Side-chain replacements in a nanobody against a RepL domain protein

The target was plasmid replication protein RepL domain-containing protein: MDKRVRTLCEKIHGKKRFEVIEFLALNADENGFVFISIEELSKRLNTSKPTIINTFKFLEEKSLLEKFKNGLYKLK

The starting nanobody, numbered sequentially rather than by an antibody scheme, was: QLQLVESGGGLVQAGGSLRLSCTASGSIEELGWFRQGPGKEREFVAVIDASDGEKYYVDSVKGRFTISRDNAKNTLYLQMNSLKSEDTAVYYCAAKEEGAFSFQYWGKGTRVTVSS

This is the structural model for those sequences.
């Protein structure tokens, strides 16, 4: 990813929110499915659970993320 | 290497029933059913949560499909009742090992065709 694109995304979303979004995009399979718990994501990104929860809600409200159960999601 | 083999697909009239099976060659943490209809993306159908045994379904199949697992036979089942033409798809079994971020193993699929 170009450094300027990353910097702009981080400034628009906040660094931690962008890191959550980036993790989902990089780790979802070719069909968009990703297994990750909020707890595990918090540990891996050194990011608070509320920040992750709010990011997930933001993505769900925009119809960019669908939750099937705790820990199983689809990026649309 | 872990292998997943689906069976039980076929041609059935709308309103009918089919039972799919998925047999795993080894030990598995998470097992689920997915499907891919003509010209569509692969979609989630059902999963049993490995930690508590709870069952989850996509909304379009709730009340019609039942997922179950026989641990002694290492087999996952999908009982499909009240089938609709929209259920026409190739049905896939998928498995995930502990620690993975995505389903790592996929069966070859079993075709279900629902005629009106």

All structures and judgements of binding here came from prediction, and none was measured.

The first round tried F101I, and its predicted effect on binding was neutral. The binder's Phe101 lay against the target's Phe23, Asn27, Ile36 and Arg44, and made a backbone-to-backbone hydrogen bond with target Phe35. Isoleucine kept only Asn27 and that bond, which suggested that the main chain mattered more here than the ring. The starting design remained the running best.

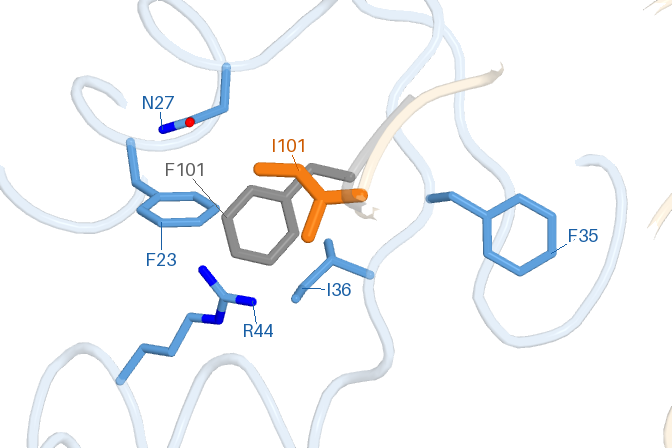
F101I beside target Phe23, Asn27, Phe35, Ile36 and Arg44, with the old side chain gray, the new one orange and target residues blue. Throughout, dashed lines are the polar contacts of just the one model drawn; the discussion ignores those that don't recur across predictions.

When V47W was introduced into the running best, predicted binding improved. Valine had touched only the target's Lys69, whereas the larger indole also reached its Phe35, probably burying more nonpolar surface. Binder Phe103 gained contact with target Phe33 as binder Phe44 lost it, and binder Asp49 stopped packing against Lys69. The replacement was kept.

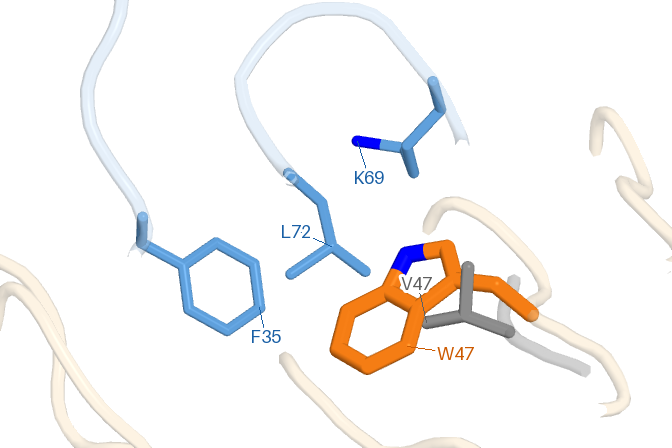
V47W with target Phe35, Lys69 and Leu72.

For the F103I variant, binding probably improved, according to the prediction, and it became the running best. Phenylalanine had contacted the target's Phe33, Phe35 and Leu72, while isoleucine retained only Phe35. A smaller hydrophobic side chain may have fitted more comfortably, but the contacts alone did not explain the gain.

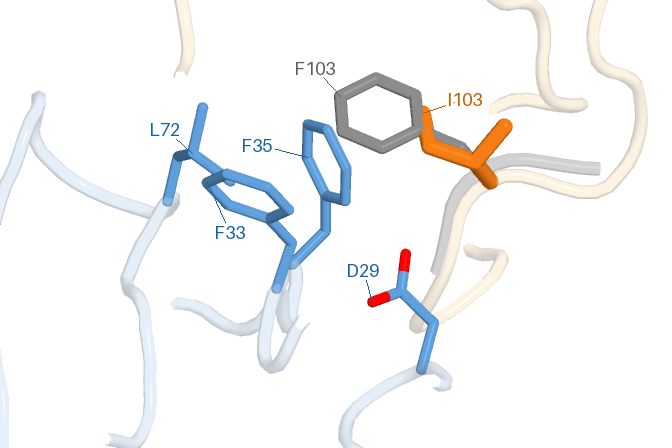
F103I with target Asp29, Phe33, Phe35 and Leu72.

Incorporating W47V was predicted to reduce affinity. The restored valine still touched target Lys69 but could not reach Phe35. This supported the idea that spanning both residues was useful, now with isoleucine at binder position 103, and Trp47 stayed.

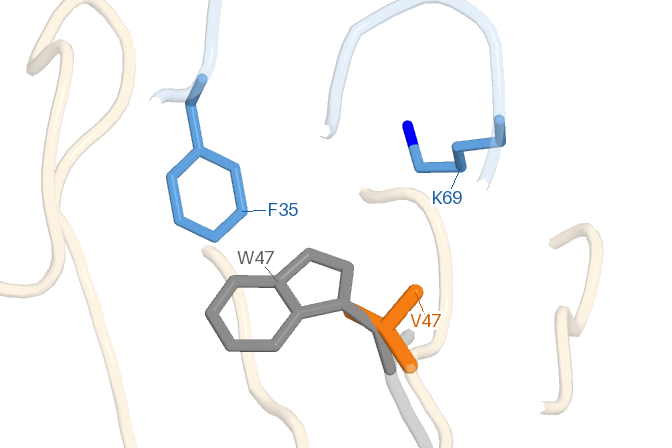
W47V with target Phe35 and Lys69.

By the model's reckoning, the Y56Q variant was a weaker binder than the running best. Both side chains rested against target Lys69, so no lost partner accounted for the drop. A flat aromatic ring may have supported the lysine's long side chain better than a flexible amide did. The binder kept Tyr56.

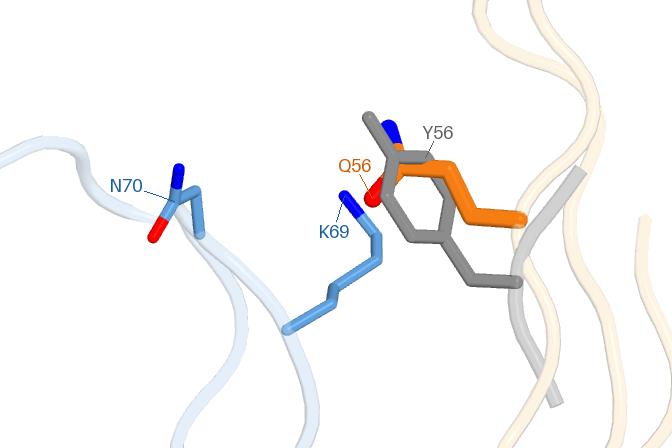
Y56Q with target Lys69 and Asn70.

Once E30D/S102G was in place, the modelled binder held the target more loosely, and the pair was dropped. Neither acid at binder position 30 had a lasting contact with the target. Serine had only grazed the target's Asn27, Asp29 and Phe35, and glycine grazed Phe33 and Phe35. Glycine may have made the loop too flexible, but the cost could not be assigned to either replacement.

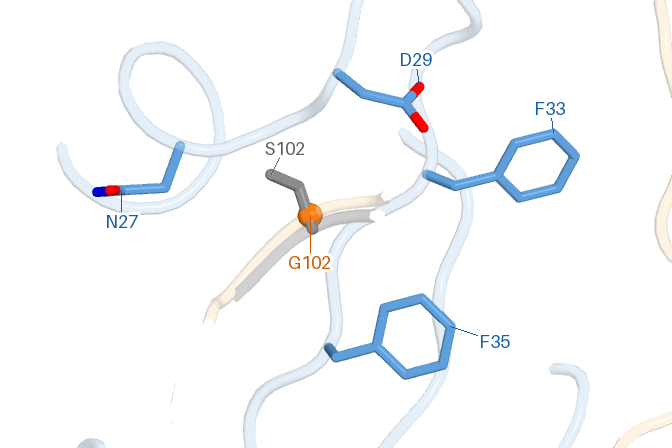
S102G with target Asn27, Asp29, Phe33 and Phe35.

The computed effect of D49E on binding was neutral. Aspartate and glutamate each formed a salt bridge with target Lys69, whose flexible side chain presumably accommodated the extra methylene. The running best retained Asp49.

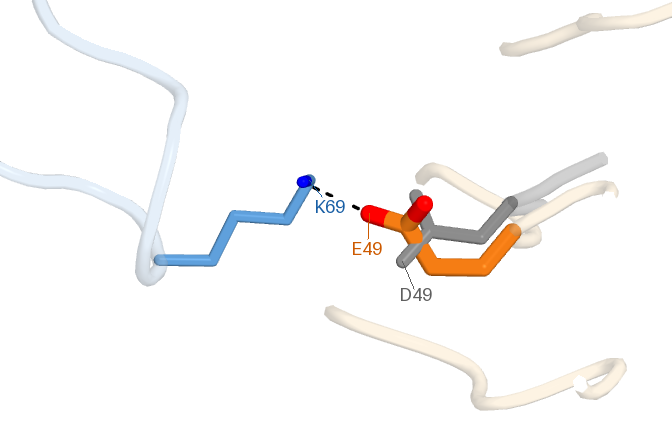
D49E with target Lys69.

When F101I was tried again, now in a running best carrying Trp47 and Ile103, predicted binding held steady. As before, isoleucine gave up the target's Phe23, Ile36 and Arg44 while preserving the Asn27 contact and the main-chain bond to Phe35. The ring again looked dispensable, though the replacement was not carried forward.

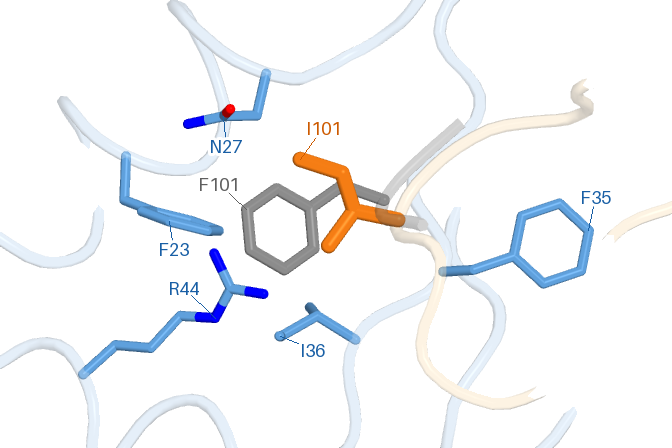
F101I with target Phe23, Asn27, Phe35, Ile36 and Arg44.

For the D49E/I103P variant, binding was expected to persist about unchanged. Glutamate maintained the salt bridge to target Lys69, and proline took over isoleucine's contact with target Phe35. The binder's Arg42 and Ser102 picked up target Phe33 and Asp29, respectively, while its Trp47 lost Lys69. These shifts may have offset one another, and neither replacement was kept.

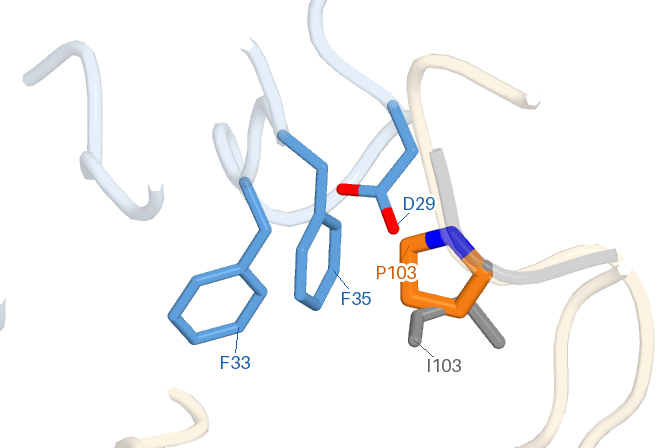
I103P with target Asp29, Phe33 and Phe35.

Incorporating K96F reduced predicted affinity sharply. The binder's Lys96 had leaned on target Phe35, and phenylalanine did too, so the contacts left this large loss unexplained. Lysine can lay its slender chain along an aromatic ring and attract the ring face with its charge, whereas a rigid phenyl group may have crowded the site. Lys96 stayed.

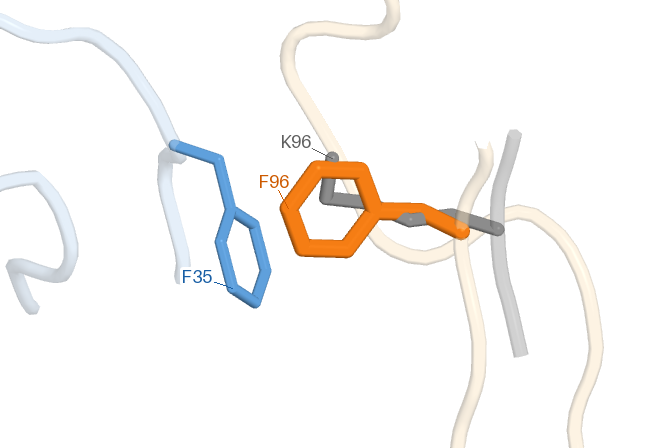
K96F with target Phe35.

The model rated the Y56E/F101Y variant a weaker binder than the running best. Binder Glu56 still lay against target Lys69 and added a salt bridge to it, but binder Asp49 lost its own, as though the acids competed for one charge. Binder Tyr101 kept all of phenylalanine's contacts and added a hydrogen bond to target Arg44. The binder's Glu41, Arg42 and Phe44 also gained packing against target Lys74, Phe33 and Lys69, respectively. Given Y56Q, losing the ring at position 56 was a plausible cause, although this round did not isolate it. The pair was set aside.

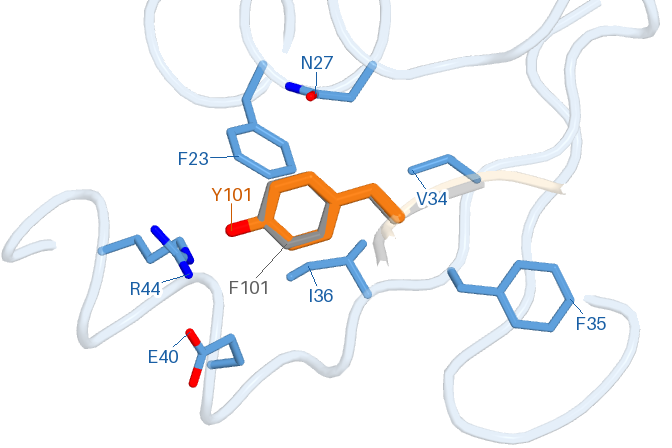
F101Y with target Phe23, Asn27, Val34, Phe35, Ile36, Glu40 and Arg44.

Once F101V/I103V was introduced, the binder was predicted to hold the target more tightly, and this became the running best. Its Val101 kept only the contact with target Asn27 and the main-chain bond to Phe35, while its Val103 still sat against Phe35. A new hydrogen bond joined the backbone of binder Gly99 to target Arg44. The smaller side chains may have let the loop settle differently, but neither could be credited alone.

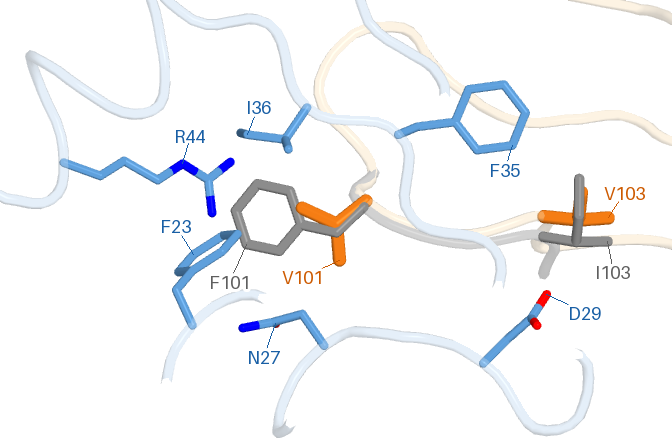
F101V/I103V with target Phe23, Asn27, Asp29, Phe35, Ile36 and Arg44.

The effect of W47S/V101F on modelled binding was strongly negative. Serine lost target Phe35 and only brushed Lys69. Phenylalanine recovered the target's Phe23, Ile36 and Arg44, but the bond from binder Gly99 to Arg44 disappeared. A new backbone hydrogen bond between binder Arg42 and target Lys74 did not compensate. The earlier W47V result suggested that removing the indole contributed, though both replacements may have mattered. Neither was retained.

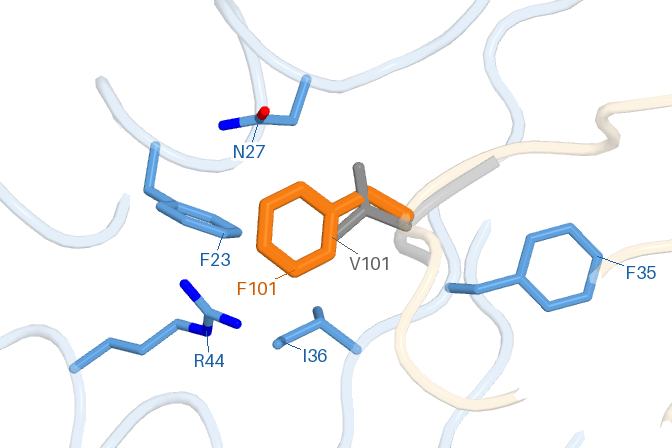
V101F with target Phe23, Asn27, Phe35, Ile36 and Arg44.

When W47F was introduced into the running best, predicted binding declined. Phenylalanine reached target Phe35 but not Lys69, the reverse of valine. Of the residues tried here, only tryptophan spanned both, which probably explained its advantage, and it stayed.

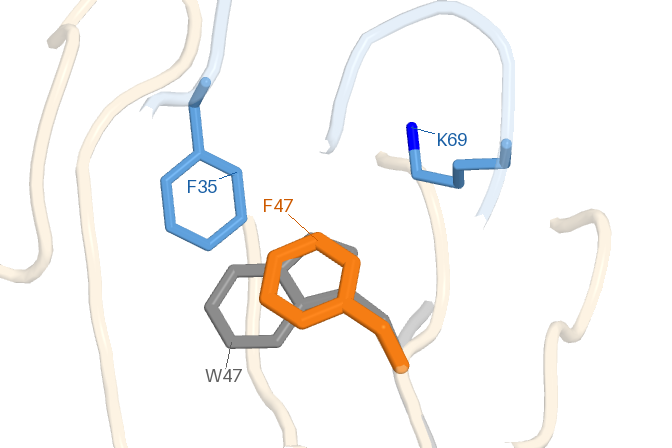
W47F with target Phe35 and Lys69.

For the V103P variant, binding probably deteriorated, as the model saw it. Proline still met target Phe35, and binder Arg42 gained the backbone bond to target Lys74, but binder Trp47 lost target Lys69. That loss had also accompanied proline in the neutral D49E/I103P round, against a different running best, so it was at most a partial explanation. Valine was retained.

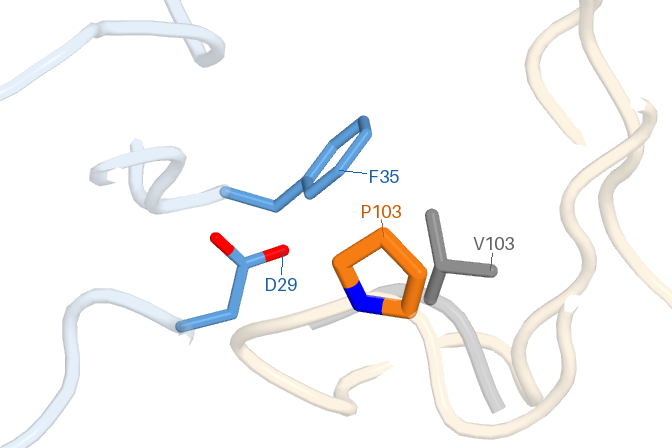
V103P with target Asp29 and Phe35.

Incorporating V103T lowered the expected affinity. Threonine resembles valine in shape but carries a hydroxyl in place of a methyl, and it only skimmed the target's Asp29 and Phe35. Although the bond between binder Arg42 and target Lys74 appeared again, a polar group seemed a poor substitute for nonpolar packing against Phe35. The replacement was dropped.

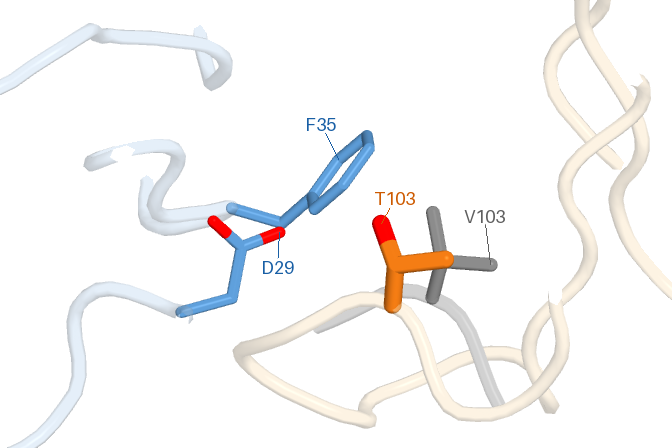
V103T with target Asp29 and Phe35.

The best design overall carried V47W/F101V/F103V and was predicted to bind far better than the start, with moderate confidence in its modelled interface. Its sequence was: QLQLVESGGGLVQAGGSLRLSCTASGSIEELGWFRQGPGKEREFVAWIDASDGEKYYVDSVKGRFTISRDNAKNTLYLQMNSLKSEDTAVYYCAAKEEGAVSVQYWGKGTRVTVSS

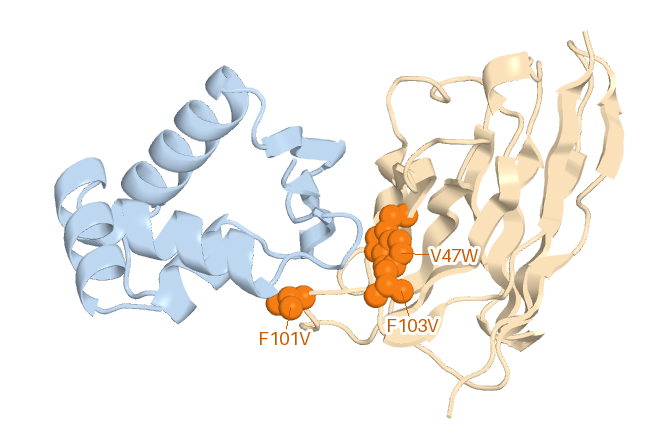
The final complex, with the target pale blue, the binder pale orange and the V47W/F101V/F103V side chains as orange spheres.

The predictions favored a binder built around the target's Phe35 and Lys69. On the binder, that meant tryptophan at 47 to span both, lysine at 96 and a compact nonpolar residue such as valine at 103 against Phe35, and tyrosine at 56 with either acid at 49 against Lys69. Position 101 bonded to Phe35 through its backbone and needed no ring; valine there did best in combination with Val103, alongside the bond from binder Gly99 to target Arg44. The remaining contacts came from binder positions that were never varied: Phe34, Phe44 and Val58 covered the target's hydrophobic Phe33, Phe68 and Leu72, Glu41 paired with target Lys74, and Arg42 lay against target Asn31.

The predictions disfavored smaller residues at binder position 47, phenylalanine at 96, glutamine and possibly glutamate at 56, and phenylalanine, proline or threonine at 103. Extra contacts alone were a poor guide, since several variants gained them and were still predicted to bind more weakly.